The target is an HTH arsR-type domain-containing protein from Marinitoga.

Target sequence: MDKYILISNIFKALSNPVRLKIIDIIHKKRCNVSKIIEELNLSQSNISQHLKVLEDAGLIKKTKKDNYVLCEIKYESILETIDNVDYIIEREIEFSRELMKK

Starting nanobody, numbered sequentially along the chain: QVQLVESGGGLVRPGGSLRLSCAASGSTDSIYVMGWYRQAPGKQRELVARISEGGVARYADSVKGRFTISRDNAKNAVYLQMNSLKPEDTAVYYCNASTLLGSLDSYWGQGTQVTVSS

Predicted starting complex, target first:
């Protein structure tokens, strides 16, 4: 498979506000699927579809427990990718503030 | 709610060294990035160095090669080793901590004075 396609699929999986919120919840709270549904107040089918997109992209893993499915970040380096975007946003906000001072 | 306590500031001569420490307490499980900013009189607060939970460090150009940031995730602590200090490094140094997706949500320490003077 073309490496550009592989990289593009990871960014496509991240290109959704709900999926970014899901990653944030999983990182913060070590969540089962029921907790994610409760936190985002979205339907079970909607959350399940988003989780499948993240799982198929290799960004999360799901582990079946007795009555729960536990979601975890598969590779911690994806958190660094998201942090880089946060850093870019921070720099853009700072740049805008400097322009307003003039 | 997160509280940050800095220590290690002081007066040093040019070319000297200092090590700043900052410990986080409270609701620390959501912290992803810790770091140091500084503010000199009459200037805006500026980033000095930051380090993610994964250990990825970033530095301001003016301190690269002289300052080293490190982090102890188990202690929720961040450290700044400042070598080859210059008078231009004189400022109040503030510890900062933030969440992964909350770049606009961050916590600040009270600051510790660093003075570099001959």
């Amino acid at each position: 498979m073309d490496k550009y396609i592989l990289i593009s699929n990871i960014f496509k999986a991240l290109s959704n506000p709900v999926r970014l919120k899901i990653i944030d919840i999983i990182h913060k709270k070590r969540c089962n699927v029921s907790k994610i549904i409760e936190e985002l107040n979205l339907s079970q089918s909607n959350i399940s579809q988003h989780l499948k997109v993240l799982e198929d992209a290799g960004l999360i893993k799901k582990t079946k427990k007795d009555n729960y499915v536990l979601c975890e970040i598969k590779y911690e380096s994806i958190l660094e990718t998201i942090d880089n975007v946060d850093y870019i946003i921070e720099r853009e906000i700072e740049f805008s503030r400097e322009l307003m001072k003039k | 709610q997160v509280q940050l306590v800095e220590s290690g500031g002081g007066l040093v001569r040019p070319g000297g060294s200092l090590r700043l420490s900052c410990a986080a307490s409270g609701s620390t499980d959501s912290i992803y990035v810790m770091g140091w900013y500084r503010q000199a009189p009459g200037k805006q607060r500026e980033l000095v160095a930051r380090i993610s939970e994964g250990g990825v460090a970033r530095y301001a150009d003016s301190v690269k090669g002289r300052f080293t940031i490190s982090r102890d995730n188990a202690k929720n602590a961040v450290y700044l080793q400042m070598n080859s200090l210059k008078p231009e490094d004189t400022a109040v140094y503030y510890c900062n901590a933030s969440t992964l997706l909350g770049s606009l949500d961050s916590y600040w320490g009270q600051g510790t004075q660093v003075t570099v003077s001959s």

Every structure and outcome here comes from a computer prediction, with nothing measured in an assay.

## Step 1: Positions 52, 53, 100 and 102

The starting nanobody, our first parent, takes four mutations: serine 52 to arginine, glutamate 53 to arginine, leucine 100 to phenylalanine and glycine 102 to leucine. Ser52 hydrogen-bonds to the target's Glu80, and Glu53 sits near the like-charged target Glu76. Leu100 rests on target Leu79, Ile82 and Asp83, while Gly102 grazes target Asp86.

A large loss of binding is predicted, with no reliable placement of the nanobody. Four larger side chains may overcrowd the interface.

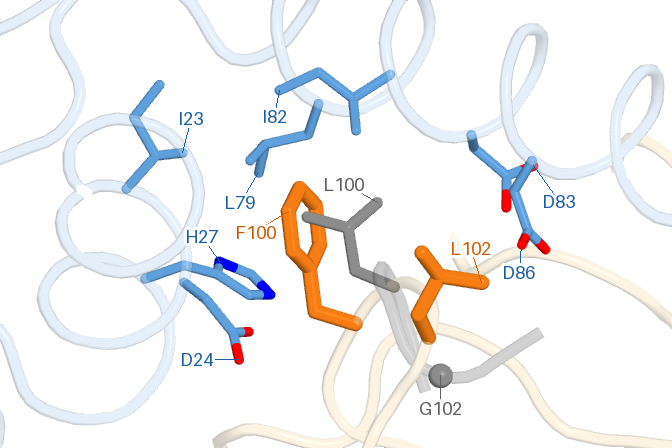
Leucine 100 to phenylalanine and glycine 102 to leucine near target Leu79, Ile82 and Asp86, with old side chains gray, new ones orange and target residues blue. Dashes in these pictures mark polar contacts in a single prediction; a bond that most other predictions lack is treated as absent in the text.

## Step 2: Positions 30, 33, 52 and 101

This step changes serine 30 to arginine, valine 33 to threonine, serine 52 to arginine and leucine 101 to methionine. On the target, Ser30 brushes Lys28, Val33 brushes Asp83, Ser52 bonds to Glu80 and Leu101 leans on Ile82.

The set is expected to hurt binding, and the pose is again uncertain. Arg52 is common to both losses and may be too long for its site, though it is never tested alone.

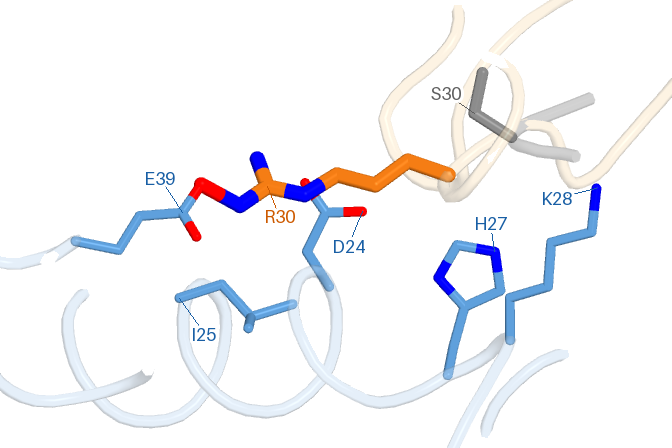
Serine 30 to arginine near target Asp24, His27 and Lys28.

## Step 3: Positions 30, 52, 53 and 99

The mutations are serine 30 to isoleucine, serine 52 to threonine, glutamate 53 to tyrosine and threonine 99 to tyrosine. In the parent, Ser30 skims target Lys28, Ser52 bonds to target Glu80, Glu53 lies near target Glu76, and Thr99 has no lasting contact.

The combination is predicted to improve binding and becomes the parent. Ile30 packs against target His27 and makes a backbone-to-backbone hydrogen bond with target Lys28, on which Tyr99 also rests. Thr52 keeps the Glu80 bond and adds packing, Tyr53 lightly touches target His27 and Glu76, and binder Asp29 gains a salt bridge to target Lys29. Added nonpolar contact and relief of charge repulsion may both contribute.

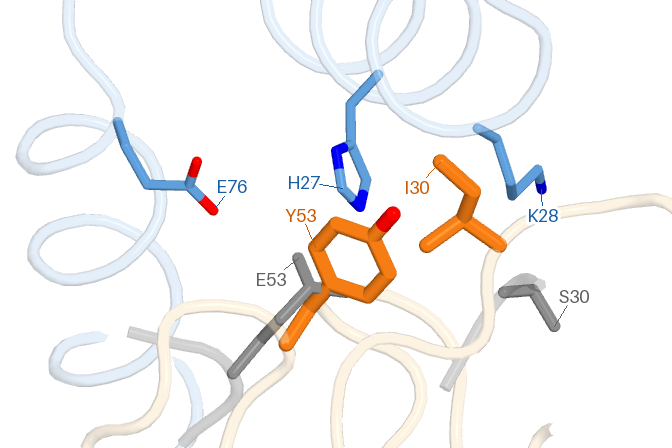
Serine 30 to isoleucine and glutamate 53 to tyrosine, with target His27, Lys28 and Glu76.

## Step 4: Position 54

The only mutation is glycine 54 to asparagine, in CDR2, where the glycine just reaches target Glu76 and Glu80.

Predicted binding is essentially unchanged, so the parent stays. Asn54 does hydrogen-bond to Glu80, but that bond may only repay the cost of displacing water.

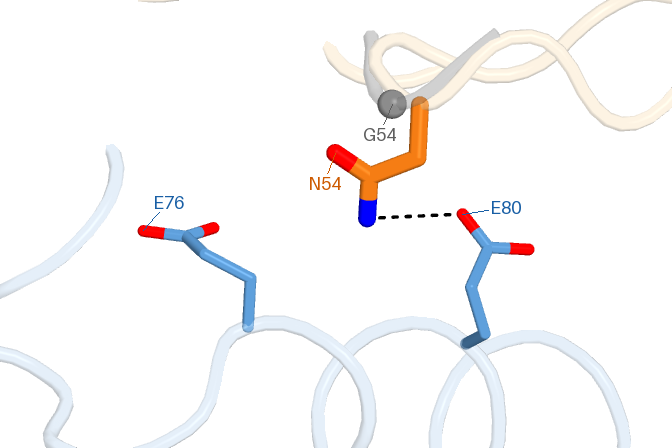
Glycine 54 to asparagine beside target Glu76 and Glu80.

## Step 5: Positions 28, 99 and 103

Next come threonine 28 to serine, tyrosine 99 to arginine and serine 103 to glycine. Thr28 grazes target Lys28, Tyr99 lies against it, and Ser103 bonds to target Asp86 through both backbone and side chain.

The result is a predicted loss. Ser28 and Gly103 hold no steady contact, Arg99 brings positive charge near Lys28, and binder Asp29 loses its salt bridge. Repulsion and the missing Asp86 bonds are both plausible causes.

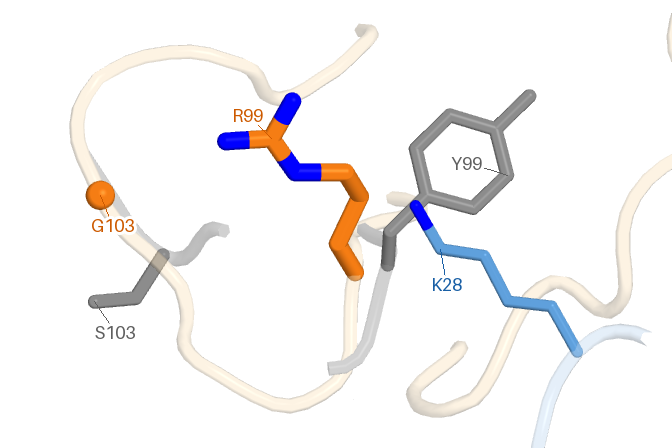
Serine 103 to glycine and tyrosine 99 to arginine, with target Lys28 and the parent overlaid on the new pose.

## Step 6: Positions 32, 54 and 105

Here the mutations are tyrosine 32 to phenylalanine, glycine 54 to asparagine and aspartate 105 to asparagine. Tyr32, in CDR1, contacts target His27, Leu79 and Asp83 and hydrogen-bonds to Glu80. Gly54 skims target Glu76 and Glu80, and Asp105 has no stable target partner.

Together they are expected to help, and all three carry forward. Phe32 keeps the packing without the hydroxyl's bonds, Asn54 bonds to Glu80, and Asn105 still makes no steady contact. Since Asn54 alone was neutral, the gain probably involves another mutation or the combination; perhaps Asn54 matters once the tyrosine stops bonding to Glu80.

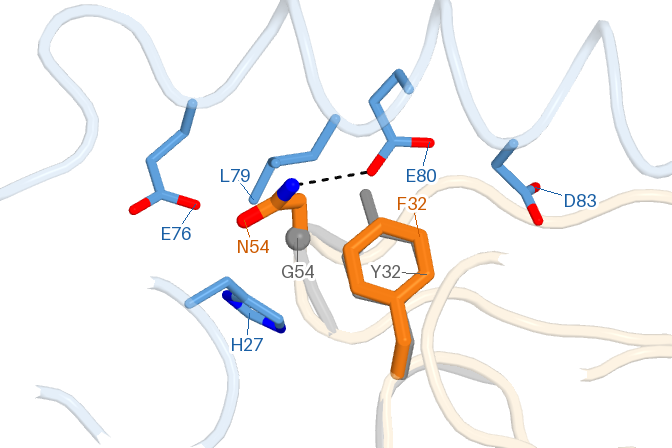
Tyrosine 32 to phenylalanine and glycine 54 to asparagine, with target His27, Leu79, Glu80 and Asp83.

## Step 7: Positions 30, 58 and 100

The new parent takes isoleucine 30 to glutamine, arginine 58 to leucine and leucine 100 to tyrosine. Ile30 now lies against target Lys28 and Arg30, Arg58 bonds to target Asn84, and Leu100 covers target Ile82 and Asp83.

This is predicted to impair binding severely, and no dependable pose emerges. Lost nonpolar packing, a lost hydrogen bond or crowding at 100 could each be responsible.

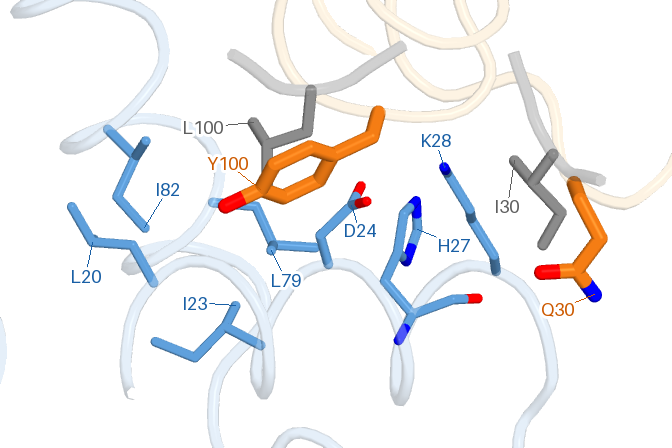
Leucine 100 to tyrosine and isoleucine 30 to glutamine, with target His27, Lys28, Leu79 and Ile82.

## Step 8: Serine at 53

A single mutation, tyrosine 53 to serine, replaces the CDR2 ring that in this parent rests on target His27.

The predicted loss is large, and the nanobody no longer docks convincingly. With nothing else changed, this suggests that the ring's packing matters and that a short polar side chain cannot replace it.

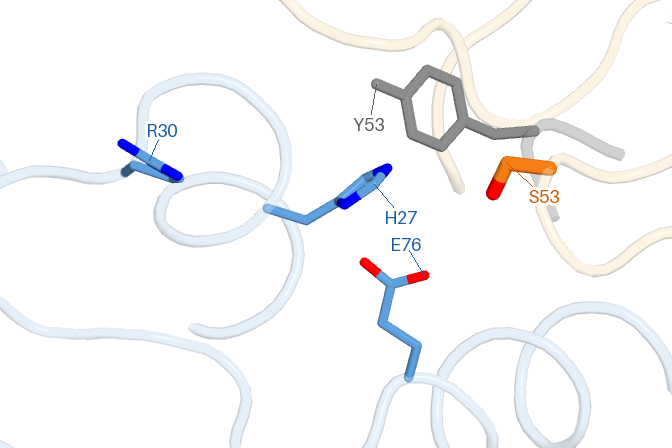
Tyrosine 53 to serine near target His27, Arg30 and Glu76.

## Step 9: Positions 52, 53 and 104

This variant combines threonine 52 to isoleucine, tyrosine 53 to isoleucine and leucine 104 to aspartate. Thr52 bonds to target Glu80, Tyr53 meets target His27, and Leu104 sits on target Ile93.

Binding is expected to suffer badly, and the pose is too uncertain to read. The missing ring at 53 might suffice, but the variant also loses a hydroxyl at 52 and puts a charge at a hydrophobic contact.

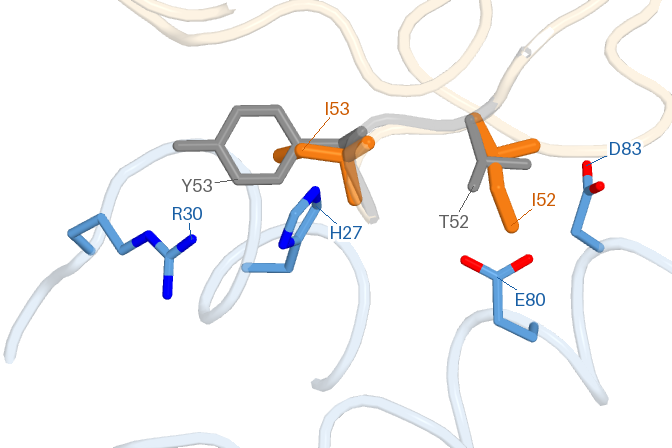
Threonine 52 to isoleucine and tyrosine 53 to isoleucine, overlaid on the parent's pose near target His27 and Glu80.

## Step 10: Positions 52, 54, 99 and 102

The mutations are threonine 52 to proline, asparagine 54 to serine, tyrosine 99 to phenylalanine and glycine 102 to serine. Thr52 and Asn54 both bond to target Glu80, Tyr99 lies on target Lys28, and the Gly102 backbone bonds to target Asp86.

A large predicted loss follows. Phe99 and Ser102 preserve the old contacts, and Ser102 even adds a bond to target Asp83. However, neither Pro52 nor Ser54 bonds to Glu80, binder Val56 slips off it, and Leu101 leaves target Ile82. The loosened hold on Glu80 is a likely contributor.

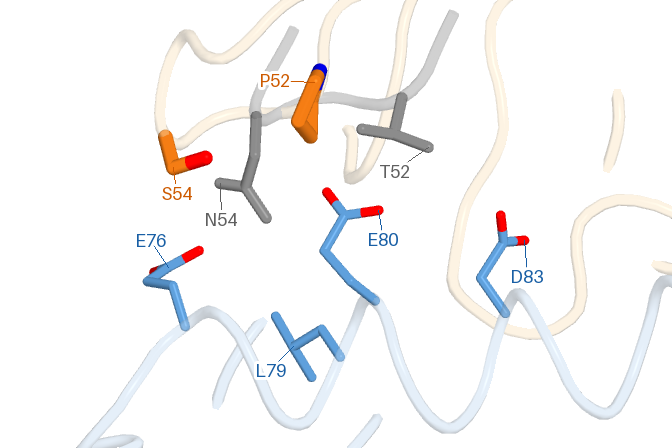
Asparagine 54 to serine and threonine 52 to proline, with target Glu76, Glu80 and Asp83.

## Step 11: Positions 30, 54, 58 and 99

Now we have isoleucine 30 to serine, asparagine 54 to glycine, arginine 58 to histidine and tyrosine 99 to serine. Ile30 and Tyr99 both press on target Lys28, while Asn54 and Arg58 bond to target Glu80 and Asn84 respectively.

These are expected to hurt considerably. Ser30 still contacts Lys28 but loses the backbone bond, Ser99 hardly reaches it, and binder Asp29 loses its salt bridge. Gly54 bonds to Glu80 through its backbone, and His58 trades Asn84 for packing on target Tyr87. Smaller side chains around Lys28 probably weaken that part of the interface.

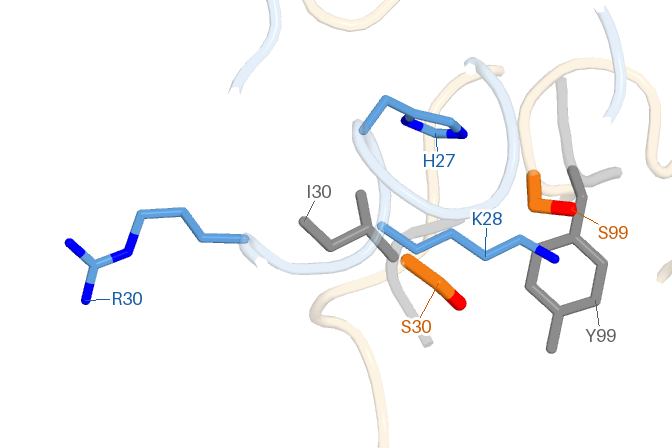
Isoleucine 30 to serine and tyrosine 99 to serine, with target His27, Lys28 and Arg30.

## Step 12: Arginine at 53

Tyrosine 53 to arginine, on its own, swaps the ring lying against target His27 for a flexible cation.

The swap is predicted to impair binding greatly. Arg53 hydrogen-bonds to His27 and forms a salt bridge with target Glu76, but binder Asp29 loses its hold on target Lys28 and Lys29. The new polar contacts apparently cannot make up for that and for the ring's packing.

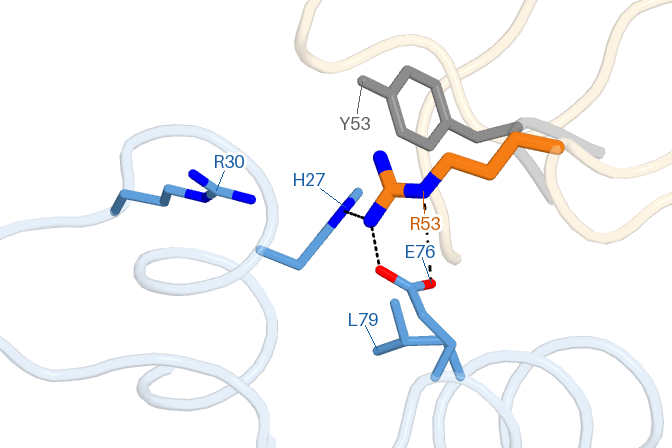
Tyrosine 53 to arginine near target His27 and Glu76.

## Step 13: Positions 32, 53, 101 and 103

This step brings phenylalanine 32 to tyrosine, tyrosine 53 to glycine, leucine 101 to serine and serine 103 to aspartate. Both parent rings touch target His27. Leu101 nestles among target Leu20, Ile82 and Asp86, and Ser103 bonds to that aspartate.

The prediction is a heavy loss, without a trustworthy pose. Tyr32 was compatible with earlier poses, so suspicion falls on lost packing at 53 and 101 and on the acid placed beside Asp86.

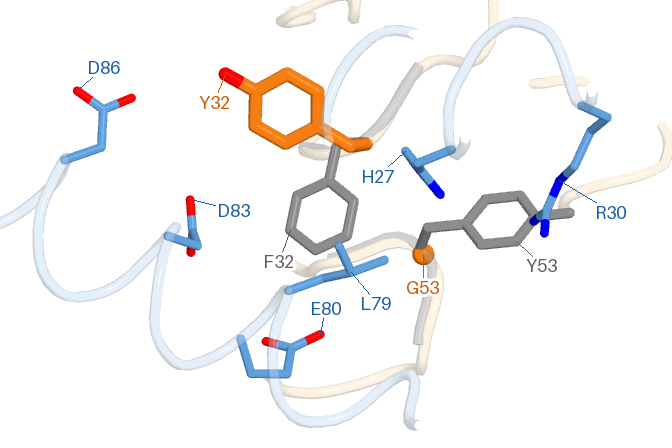
Phenylalanine 32 to tyrosine and tyrosine 53 to glycine, overlaid on the parent's pose near target His27, Leu79 and Glu80.

## Step 14: Positions 32, 50, 56 and 100

The mutations are phenylalanine 32 to serine, arginine 50 to glutamate, valine 56 to tyrosine and leucine 100 to lysine. Phe32 and Leu100 both pack against target Asp83, Arg50 forms a salt bridge with it, and Val56 touches target Glu80.

This set is expected to hurt a great deal, and its placement is unresolved. Glu50 would probably repel Asp83, while Ser32 and Lys100 would give up hydrophobic packing.

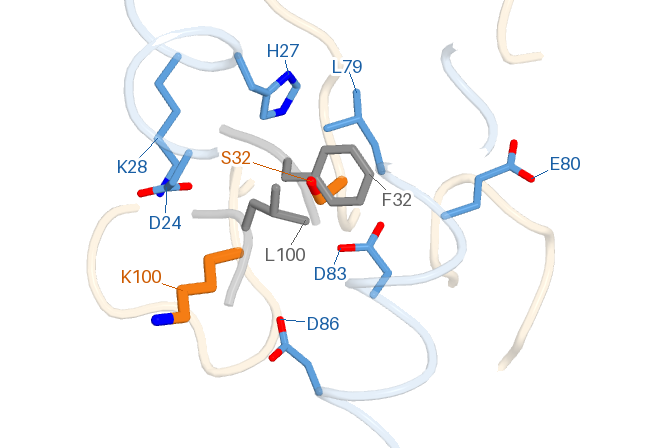
Leucine 100 to lysine and phenylalanine 32 to serine, with target His27, Leu79 and Asp83.

## Step 15: Position 98

Serine 98 to histidine alters a CDR3 residue with no persistent target contact.

It gives a predicted gain and joins the parent. His98 only grazes target Asp83 and Asp86; binder Phe32 picks up target Glu80, while Leu100 releases Asp83. These contacts do not clearly explain the gain, though histidine may fill space beside the two acids.

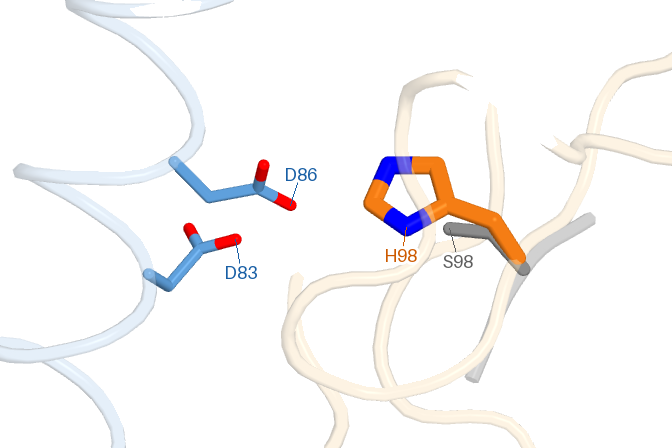
Serine 98 to histidine beside target Asp83 and Asp86.

## Step 16: Positions 30, 99, 100 and 101

This parent receives isoleucine 30 to phenylalanine, tyrosine 99 to aspartate, leucine 100 to lysine and leucine 101 to methionine. Ile30 contacts target His27, Lys28 and Arg30, Tyr99 also meets Lys28, and the leucines together cover target Leu20, Leu79 and Ile82.

Predicted binding drops sharply, leaving no credible pose. A lysine charge on that hydrophobic patch is a reasonable suspect, although the other mutations may share the blame.

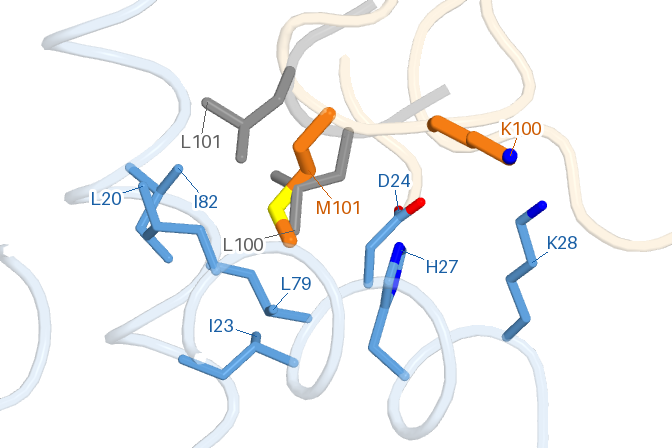
Leucine 101 to methionine and leucine 100 to lysine, with target Leu20, Leu79 and Ile82.

## Step 17: Positions 30, 50 and 101

The mutations are isoleucine 30 to phenylalanine, arginine 50 to glycine and leucine 101 to asparagine. Ile30 sits against target His27, Lys28 and Arg30. Arg50 pairs with target Asp83 and leans on Tyr87, and Leu101 touches target Leu20, Ile82 and Asp86.

They are predicted to impair binding strongly, so the parent stands. With no reliable pose, we can only infer that the deleted salt bridge, lost leucine packing or extra bulk at 30 is costly.

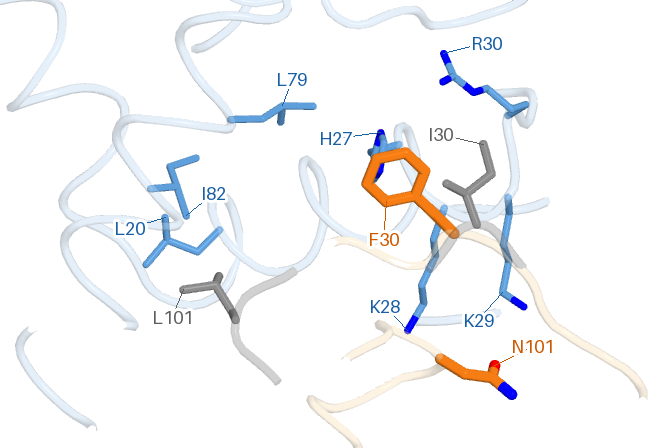
Isoleucine 30 to phenylalanine and leucine 101 to asparagine, overlaid on the parent's pose near target Leu20, His27, Lys28 and Ile82.

## What the target wants

The best design comes from step 15 and is predicted to bind far better than the start. It carries Ile30, Thr52, Tyr53 and Tyr99 from step 3, Phe32, Asn54 and Asn105 from step 6, and His98.

Final sequence: QVQLVESGGGLVRPGGSLRLSCAASGSTDIIFVMGWYRQAPGKQRELVARITYNGVARYADSVKGRFTISRDNAKNAVYLQMNSLKPEDTAVYYCNAHYLLGSLNSYWGQGTQVTVSS

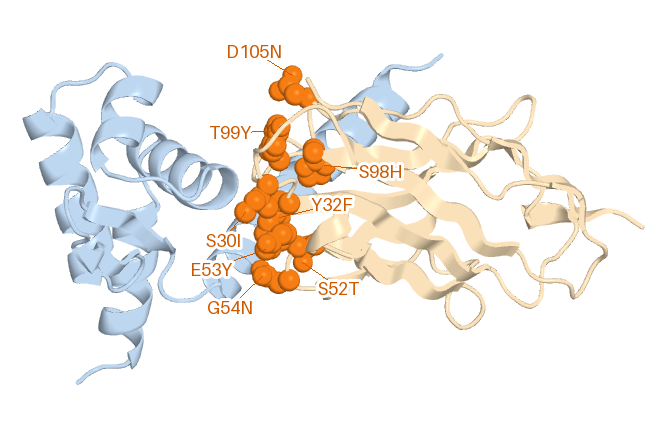
The final complex, with the target pale blue, the binder pale orange and side chains that differ from the start as orange spheres.

Around target His27 and Lys28, the predictions favor isoleucine at binder position 30 and aromatic rings at 32, 53 and 99, with Asp29 pairing with target Lys29. Tyr53 has the firmest support, since serine and arginine each bring a large predicted loss alone. Over target Leu20, Leu79, Ile82 and Ile93, they favor keeping the leucines at 100, 101 and 104.

The target's acidic helix is modelled to prefer polar partners: binder Thr52 and Asn54 for Glu80, Arg50 for Asp83, Arg58 for Asn84, and Ser103 and the Gly102 backbone for Asp86. His98 nearby is the only mutation predicted to help in isolation.

The predictions disfavor losing the ring at 53 and, on evidence from combined mutations, arginine or other residues without a hydroxyl at 52, charges at 99 or 103, polar replacements for the leucines, and removal of Arg50. They also suggest that a new hydrogen bond or salt bridge is a poor trade when it costs existing packing.